Starting design (binder, 66 residues): SKEIEILEEIKEILEEIIEDLIGELADDPNLKPYPSLKNPVMRKLSEAQSELDKVRKRIKELKAQQ
Target (a stretch of the RNA polymerase sigma subunit from Prevotellaceae): MKDLGNLSHPSAKVKERYLMKIGREPLLSHDEEHELARKIRKGGSEGERAKEKLIRANLRFVVSVAKRYQHRGLALTDLIDEGNIGLIKAVERFDETRGFKFIQYAIWWIRQSILQAIAEQKHITRISLDKIGSLK

Computed backbone of the complex, before any changes:
Amino acid sequence: MKDLGNLSHPSAKVKERYLMKIGREPLLSHDEEHELARKIRKGGSEGERAKEKLIRANLRFVVSVAKRYQHRGLALTDLIDEGNIGLIKAVERFDETRGFKFIQYAIWWIRQSILQAIAEQKHITRISLDKIGSLK
Amino acid sequence: SKEIEILEEIKEILEEIIEDLIGELADDPNLKPYPSLKNPVMRKLSEAQSELDKVRKRIKELKAQQ
């Protein structure tokens, strides 16, 4: 996901361009996902290119999941970034022989990365308050 | 062609349905890495994805005839 690291500038306008770009990526058929998964398992440069293609085709669905968590203390852009990490983890672990479409598997990983990020934000605040309390 | 235009519209509707179902599935507190088809949202998602594959294949076939 080399190009996604450029989301650091005026966030509203960059967010609109990002959403339009990922919405234009062609979705993959079941057979196309199967072939990409095989290449990913083989590794090498071909495997890395296959990984990038599978990720790009599913970025729009990360947004769908992230929107469900908007009011829990992280901005949508942060939720998308964390969800993308989950998507990458799913790509590395996906077993295409089980008969699922990739996103059916990936939703769990996306959600877990988002939930972890939300919990880590709350945990940092709780630790600070707990530490202050224990120093009394 | 008119058939291609209609199929492209159906494709966009299916893509929106799929996005909505993914969001609903993400709300399920019992979600697992390989969700059960007993889950009605998962069943609808699988059906929508299957229909989308058929529509995309048909569009490809029609464009190849041009």
């Amino acid at each position: 996901m080399k190009d996604l690291g450029n989301l650091s500038h005026p966030s509203a306008k960059v967010k609109e361009r990002y959403l339009m770009k990922i919405g234009r990526e062609p979705l993959l058929s079941h057979d196309e996902e199967h072939e990409l998964a095989r290449k990913i398992r083989k590794g090498g440069s071909e495997g890395e290119r296959a990984k990038e293609k599978l990720i790009r085709a599913n970025l729009r669905f990360v947004v769908s999941v992230a929107k469900r968590y908007q009011h829990r203390g992280l901005a949508l852009t942060d939720l998308i970034d964390e969800g993308n990490i989950g998507l990458i983890k799913a790509v590395e672990r996906f077993d295409e022989t089980r008969g699922f479409k990739f996103i059916q598997y990936a939703i769990w990983w996306i959600r877990q990365s988002i939930l972890q990020a939300i919990a880590e934000q709350k945990h940092i605040t709780r630790i600070s308050l707990d530490k202050i309390g224990s120093l009394k | 062609s008119k058939e291609i235009e209609i199929l492209e519209e159906i494709k966009e509707i299916l893509e929106e349905i799929i996005e909505d179902l993914i969001g609903e599935l993400a709300d399920d507190p019992n979600l697992k890495p390989y969700p059960s088809l007993k889950n009605p949202v998962m069943r609808k998602l699988s059906e929508a994805q299957s229909e989308l594959d058929k529509v995309r294949k048909r569009i490809k076939e029609l464009k190849a005839q041009q």

Sigma subunits guide bacterial RNA polymerase to promoters. The site here is a helical surface on the target with a greasy centre (Phe61, Val65, Ile103, Ile107, Trp108), a rim of basic residues (Arg68, Arg98, Arg111) and an adjoining loop around Leu27 and Ser29. The binder covers it with two helices and the loop between them. In the starting design, helix 1 laid Ile18, Ile22, Leu25 and Ala26 on the greasy centre, the loop brought Leu31 and Pro33 to Trp108, and helix 2 ran past Gln104 to the Leu27 loop.

Every structure here is a model, and whether a change helped or hurt binding was computed, never tested at the bench. In each round, replacements were made together on the best design so far.

## Round 1: Leu25Ile + Leu45Val

This pair was predicted to be strongly deleterious, so the starting design remained the best. Binder Leu25 had rested on target Ile107, while Leu45 only grazed Gln104. With both replaced, the model no longer placed the binder confidently, so there are no new contacts to compare. Both new side chains branch close to the backbone, which may have suited the packing less well.

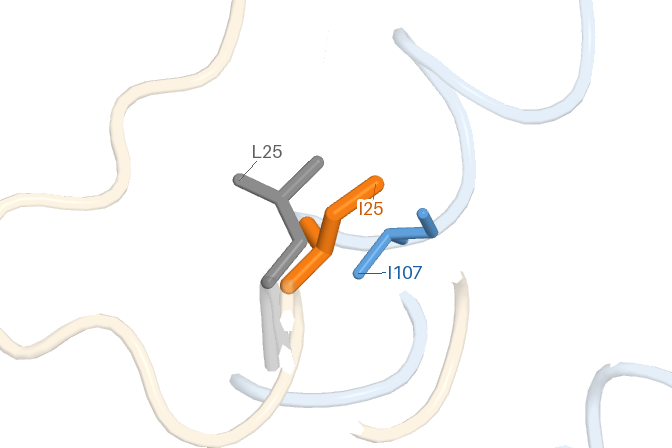
Leu25Ile beside target Ile107, with the old side chain in gray, the new one in orange and the target in blue. Throughout, dashed lines are the polar contacts of just the one model drawn; only those that persist from model to model count as bonds in the text.

## Round 2: Gly23Leu + Glu24Gln + Gln49Phe

Predicted binding was improved, and all three replacements were carried forward. Gly23 had offered only a backbone hydrogen bond to target Arg68; Leu23 packed against Ser64, Val65 and Arg68. On helix 2, Phe49 gave up Gln49's hydrogen bond to Gln104 but reached Ile103 and kept Lys101. Glu24 had made only slight contact with Arg68, and Gln24 made none that lasted. Glu15 lost its salt bridge to Arg60. The likeliest gain is the extra nonpolar surface buried, though the three were not separated.

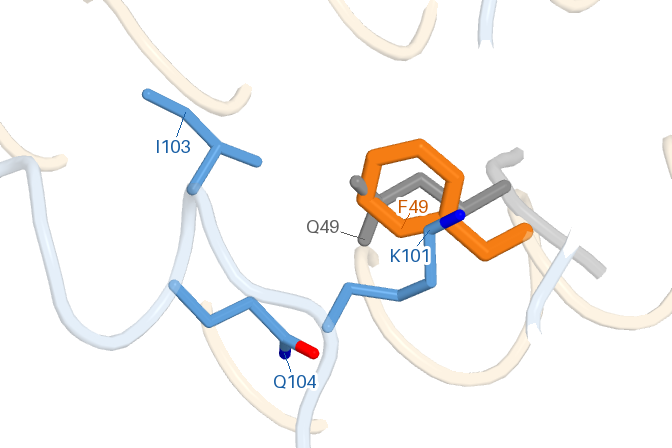
Gln49Phe near target residues Lys101, Ile103 and Gln104.

## Round 3: Ile17Glu + Met42Glu

The double replacement ranked better and became the best design so far. Residue 17 had no steady contact with the target before or after. Residue 42 kept its backbone hydrogen bond to target Gln104, while its side chain went from packing on that glutamine to hydrogen bonding with it. A polar partner for a polar residue is a reasonable explanation, but Ile17Glu may have contributed too.

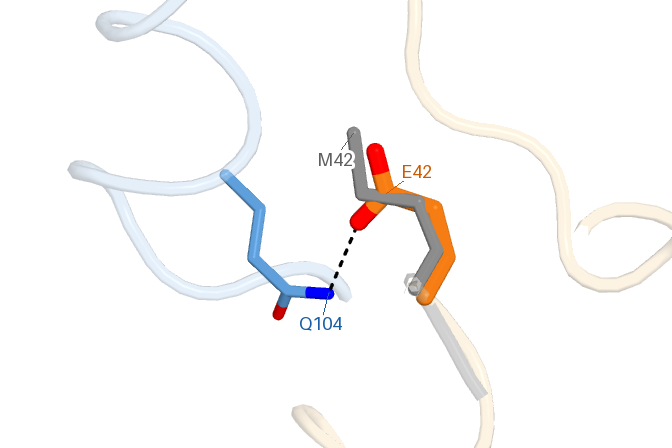
Met42Glu next to target Gln104.

## Round 4: Ile18Ser + Ile22Thr

Predicted binding was greatly reduced, and the pair was dropped. Ile18 had packed on target Phe61; Ser18 lost that and only brushed Leu27. Thr22 held on to Phe61 and Ile107 but let go of Ile103. Both replacements put smaller, more polar side chains against a greasy surface, which probably explains the loss.

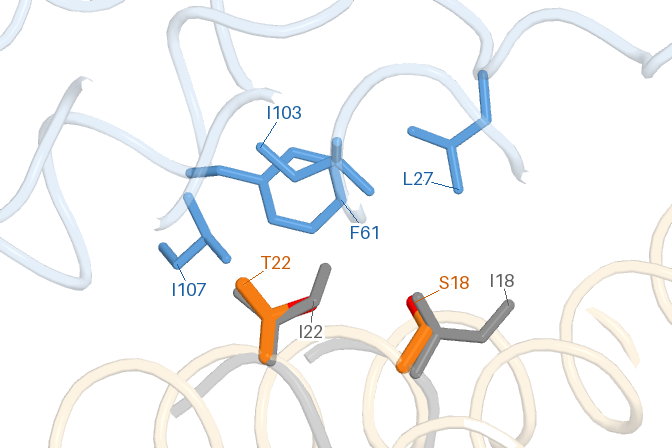
Ile18Ser and Ile22Thr near target residues Leu27, Phe61, Ile103 and Ile107.

## Round 5: Glu15Pro + Ser36Asp

Here predicted binding was essentially unchanged, and the best design so far stayed in place. Pro15 packed on target Leu27, which Glu15 had only grazed, and neighbouring Glu19 picked up contact with Phe61. Asp36 touched Phe100 as lightly as Ser36 had. Both positions lie at the edge of the interface, so a small effect is unsurprising.

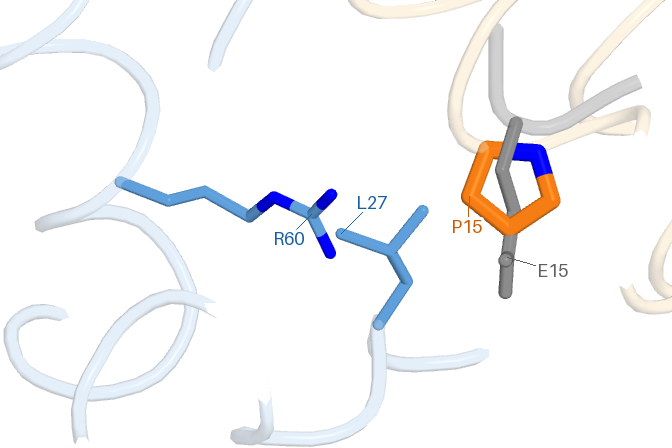
Glu15Pro near target residues Leu27 and Arg60.

## Round 6: Leu31Trp + Ser36Gly + Ser46Phe

This trio ranked far worse and was not kept. Leu31, in the loop, had packed on target Ile107, Trp108 and Arg111, and Ser46 had hydrogen bonded to Gln104. The variant had no confidently predicted placement, so its contacts cannot be read. Two much larger side chains at occupied positions may simply not have fitted.

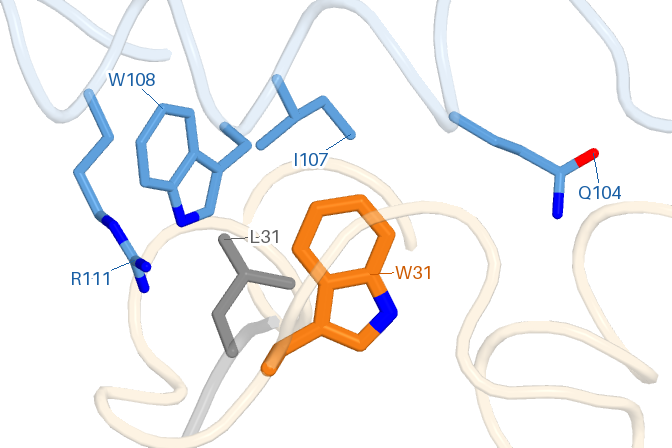
Leu31Trp near target residues Gln104, Ile107, Trp108 and Arg111.

## Round 7: Leu25Val + Leu31Phe

Another large drop in predicted binding followed, and the best design so far was retained. Val25 still met target Ile107, but Phe31 kept only Trp108, losing Ile107 and Arg111. Ile18 also came away from Phe61, and Ala26 from Ile107. The flat ring seems a poorer match than leucine for this spot, though the smaller Val25 could share the blame.

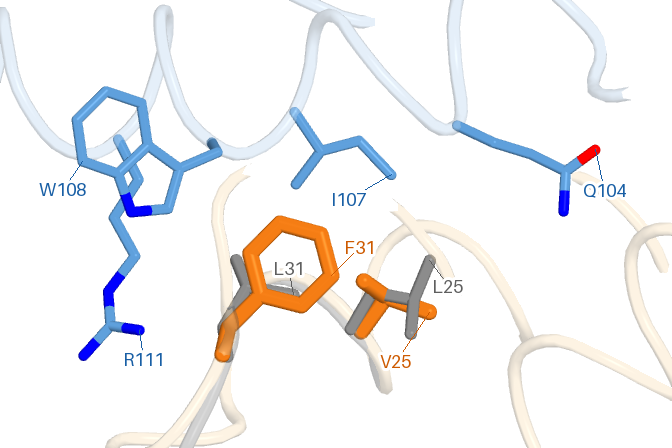
Leu25Val and Leu31Phe near target residues Gln104, Ile107, Trp108 and Arg111.

## Round 8: Glu15Pro + Leu31Tyr + Asp53Leu

The combination was predicted to be strongly deleterious and went no further. Asp53, on helix 2, had packed on target Ser29 and used its side chain to hydrogen bond to the backbone of His30, something leucine cannot do. No reliable pose came out for the variant, so the share owed to Tyr31 or Leu53 stays open.

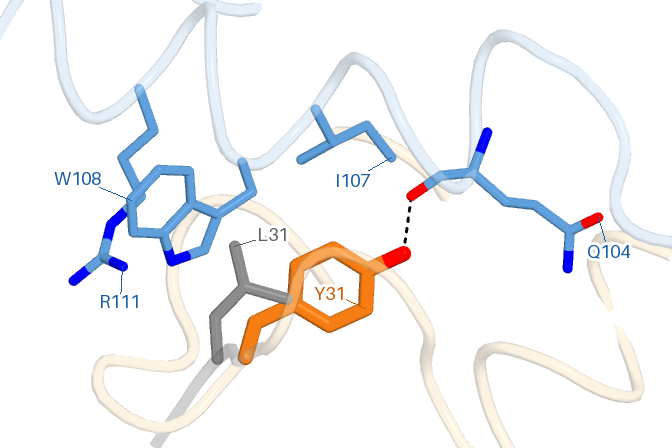
Leu31Tyr near target residues Gln104, Ile107, Trp108 and Arg111.

## Round 9: Asp27Gly + Pro29Ala + Pro33Thr

Far worse was the predicted ranking, and all three were set aside. Asp27 had formed a salt bridge with target Arg68, Pro33 had packed on Trp108, and Pro29 had scarcely met Arg111. The model lost confidence in where the binder sat. Glycine has no charge to offer Arg68, a plausible part of the cause.

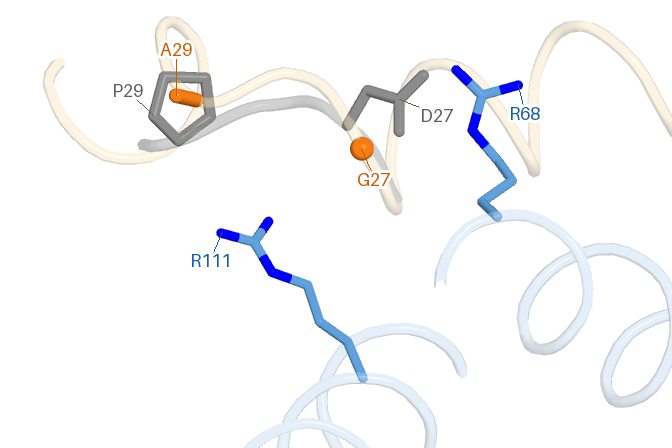
Asp27Gly and Pro29Ala near target residues Arg68 and Arg111, with the variant laid onto the earlier design's pose.

## Round 10: Glu15Leu + Leu25Glu + Pro33Leu

Predicted binding fell sharply, and the best design so far did not change. Leu15 packed on target Leu27, Leu33 kept Trp108, and Glu25 still lay against Ile107. Nearby, though, Leu23 lost Val65 and Ala26 lost Ile107. A charged side chain against an isoleucine is the most suspicious of the three changes.

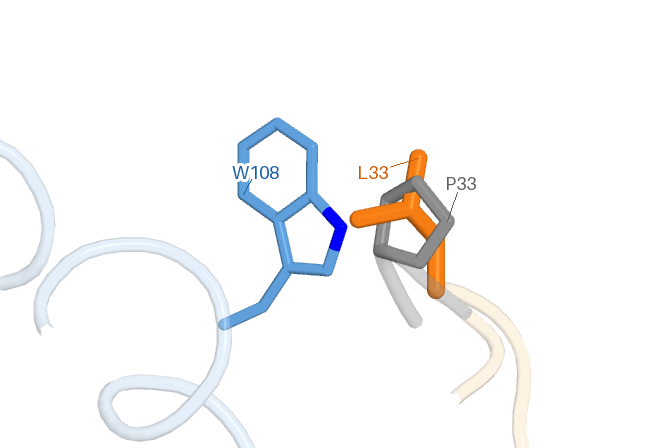
Pro33Leu beside target Trp108.

## Round 11: Pro33Val + Leu37Ile + Asp53Gln

The trio ranked worse, a plain rather than a large loss, and was not adopted. Val33 still packed on target Trp108 and Ile37 on Phe100. Gln53 kept Ser29 but lost the hydrogen bond to the backbone of His30. That missing bond is the clearest difference, though not proof of the cause.

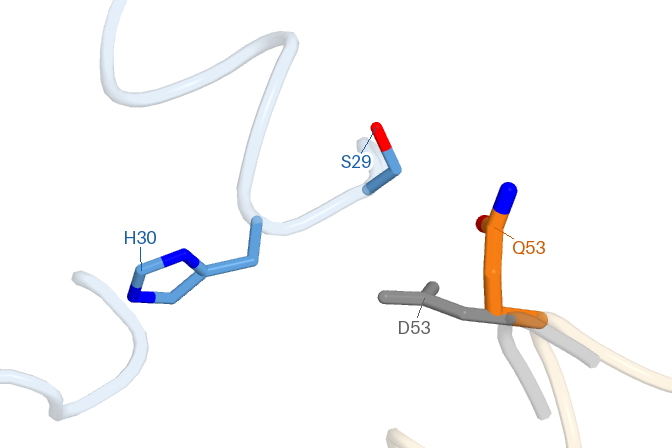
Asp53Gln near target residues Ser29 and His30.

## Round 12: Ala26Trp + Pro33Ile + Phe49His

Predicted to be strongly deleterious, these replacements were discarded. Ala26 had sat against target Val65 and Ile107, with a backbone hydrogen bond to Arg111; Phe49 had packed on Lys101 and Ile103. No dependable pose emerged. Tryptophan is probably too bulky where alanine lay so close, but the other two changes cloud the reading.

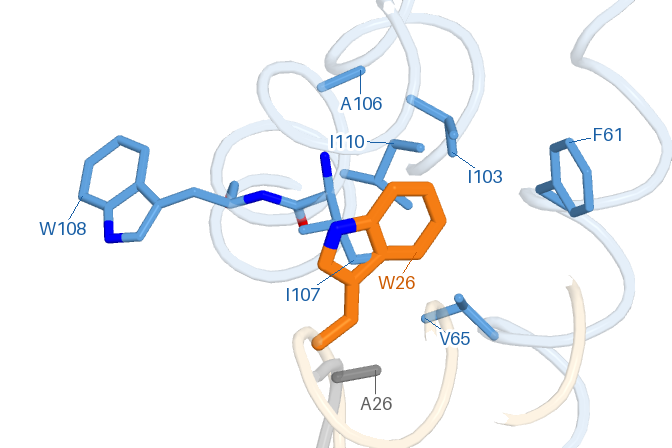
Ala26Trp near target residues Phe61, Val65, Ile103, Ala106, Ile107, Trp108 and Ile110, with the variant laid onto the earlier design's pose.

## Round 13: Ala26Leu + Pro33Thr + Leu37Met

Predicted binding was reduced, and the previous best held. Leu26 actually touched more of the target than Ala26, adding Arg68, Tyr69 and Arg111, while Thr33 and Met37 kept their predecessors' contacts. But Leu25 and Leu31 both lost Ile107. The larger side chain may have pushed its neighbours off the greasy centre.

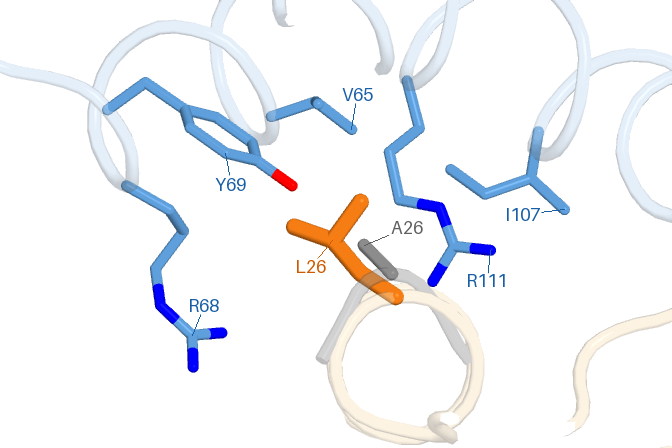
Ala26Leu near target residues Val65, Arg68, Tyr69, Ile107 and Arg111.

## Round 14: Leu23Gly + Leu25Lys + Ala26Leu

This set ranked far worse and was left behind. Gly23 only skimmed target Arg68, giving up Ser64 and Val65. The Lys25 side chain hydrogen bonded to the backbone of Gln104 but no longer packed on Ile107, and Leu31 lost Ile107 as well. Less nonpolar contact is the simplest explanation.

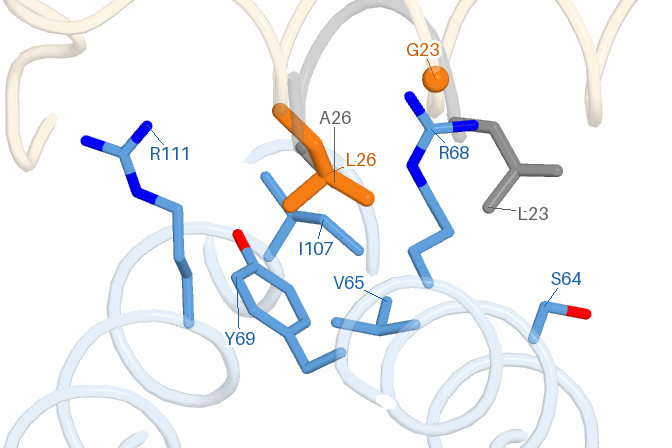
Leu23Gly and Ala26Leu near target residues Ser64, Val65, Arg68, Tyr69, Ile107 and Arg111.

## Round 15: Ala26Asp + Leu31Tyr

A large loss was predicted again, so neither replacement was kept. Asp26 gained a salt bridge with target Arg68 and a hydrogen bond to Tyr69, but lost Val65, Ile107 and the backbone bond to Arg111. Tyr31 hydrogen bonded to the backbone of Gln104, yet lost Arg111. The new polar contacts apparently did not repay the lost greasy ones.

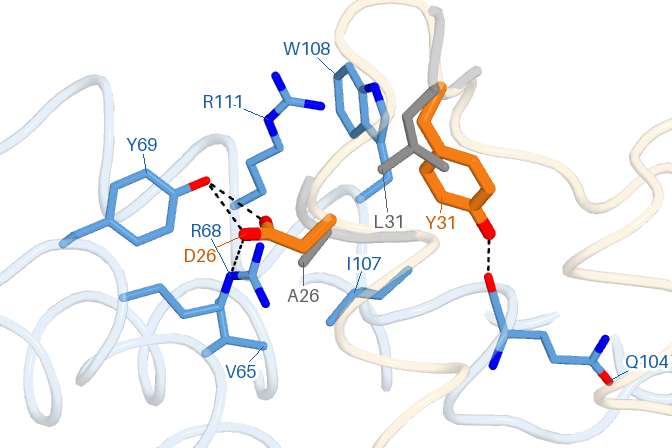
Ala26Asp and Leu31Tyr near target residues Val65, Arg68, Tyr69, Gln104, Ile107, Trp108 and Arg111.

## Round 16: Glu15Ser + Pro35Phe + Phe49Leu

Predicted binding was much reduced, and the best design so far survived. Leu49 kept target Lys101 and Ile103 and added Gln104, while Phe35 lost Tyr105. Further off, Leu23 lost Val65, Ala26 lost Ile107 and Glu42 lost its backbone bond to Gln104. The contacts do not show which replacement set this off.

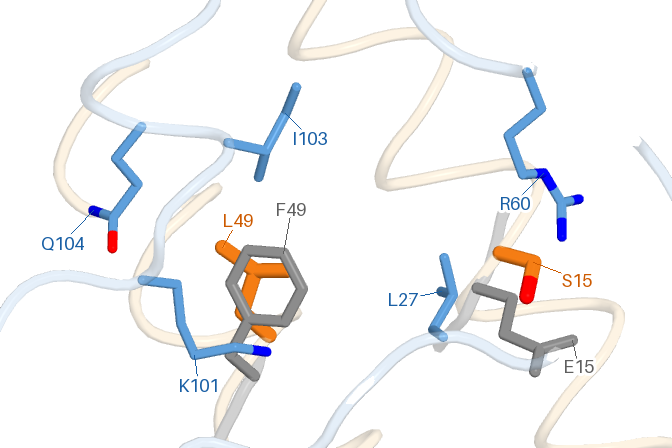
Glu15Ser and Phe49Leu near target residues Leu27, Arg60, Lys101, Ile103 and Gln104.

## Round 17: Glu16Lys + Tyr34Glu + Glu42Met

Together these were predicted to be beneficial, and they entered the best design so far. Tyr34 had packed on target Arg98 and Tyr105; Glu34 formed a salt bridge with Arg98 instead. Residue 42 returned to its original methionine, packing on Gln104 with its backbone bond intact. Residue 16 had no steady contact either way. Opposite charges at Arg98 may have helped, but the gain belongs to the trio.

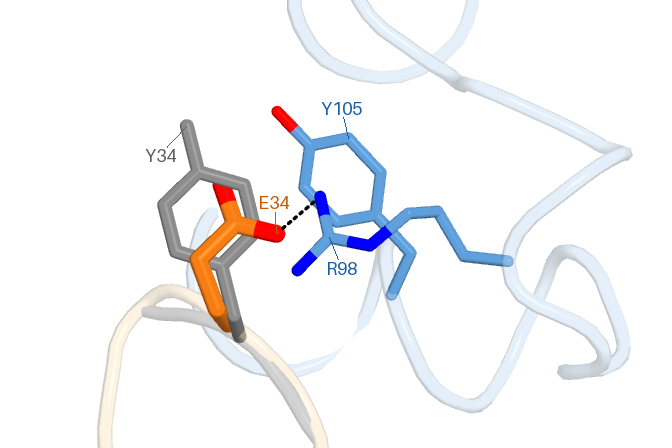
Tyr34Glu near target residues Arg98 and Tyr105.

## Round 18: Glu19Ile + Glu34Asp + Arg56Gln

Predicted binding was about the same, and the best design so far stood. Ile19 exchanged a hydrogen bond to target Ser64 for packing on Phe61. The shorter Asp34 barely reached Arg98, and Gln56 lost the side-chain hydrogen bond to the backbone of Leu27. Gains and losses may have cancelled, or each may matter little.

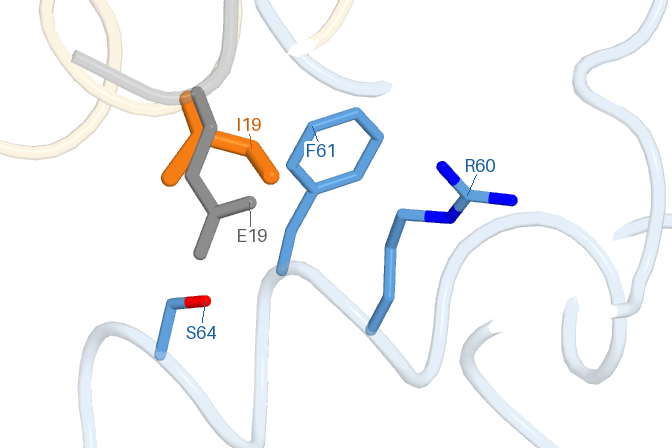
Glu19Ile near target residues Arg60, Phe61 and Ser64.

## Round 19: Glu34Lys + Leu37Phe + Met42Phe

The ranking was again roughly level, so nothing was carried forward. Lys34, with the same charge as target Arg98, lost the salt bridge. Phe37 stayed on Phe100, and Phe42 added Phe100 while keeping Gln104. The added aromatic contact may have offset the lost charge pair.

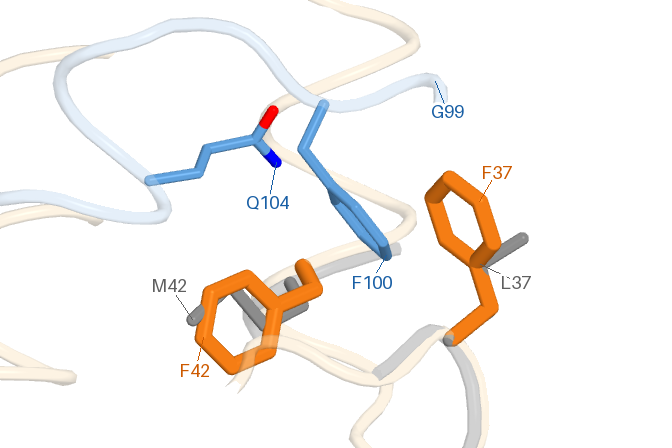
Leu37Phe and Met42Phe near target residues Gly99, Phe100 and Gln104.

## The best design overall

The design from round 17 finished as the best, and is predicted to bind far better than the start.

Final design: SKEIEILEEIKEILEKEIEDLILQLADDPNLKPEPSLKNPVMRKLSEAFSELDKVRKRIKELKAQQ

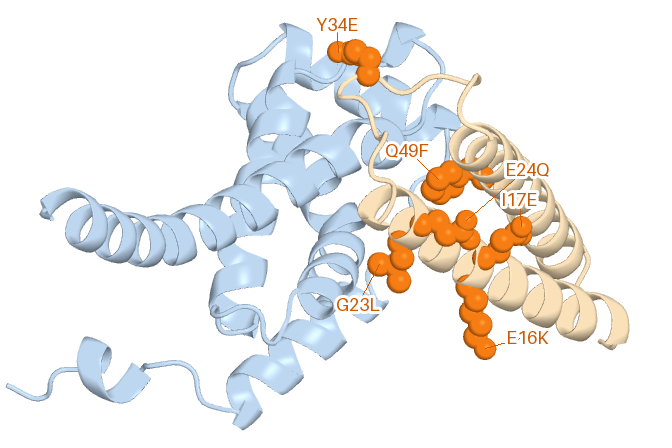
The whole final complex, target in pale blue and binder in pale orange, with side chains that differ from the start shown as orange spheres.

## What this target wants from a binder

The predictions favor a greasy helix 1 face against Phe61, Val65, Ile103 and Ile107: isoleucine at 18 and 22, and leucine at 23 and 25. Alanine at 26 did better than anything larger or charged. In the loop, Leu31 looks hard to replace, since every aromatic tried there came with a large loss. Pro33 is also best kept, though its replacements never came alone and often preserved the Trp108 contact.

On helix 2, phenylalanine is favored at 49 over histidine or leucine, and aspartate at 53 over leucine or glutamine. Asp27, facing Arg68, is worth keeping on the evidence of one mixed round.

Other positions seem forgiving. Residue 42 accepted methionine, glutamate and phenylalanine, and residue 34 accepted aspartate or lysine in place of glutamate, so the Arg98 salt bridge is probably not essential. Proline at 15 was neutral in one pairing.

The things to avoid are polar or charged groups against the greasy centre, and bulk at 26. Because replacements were always made in groups, these are leanings rather than settled rules for single positions.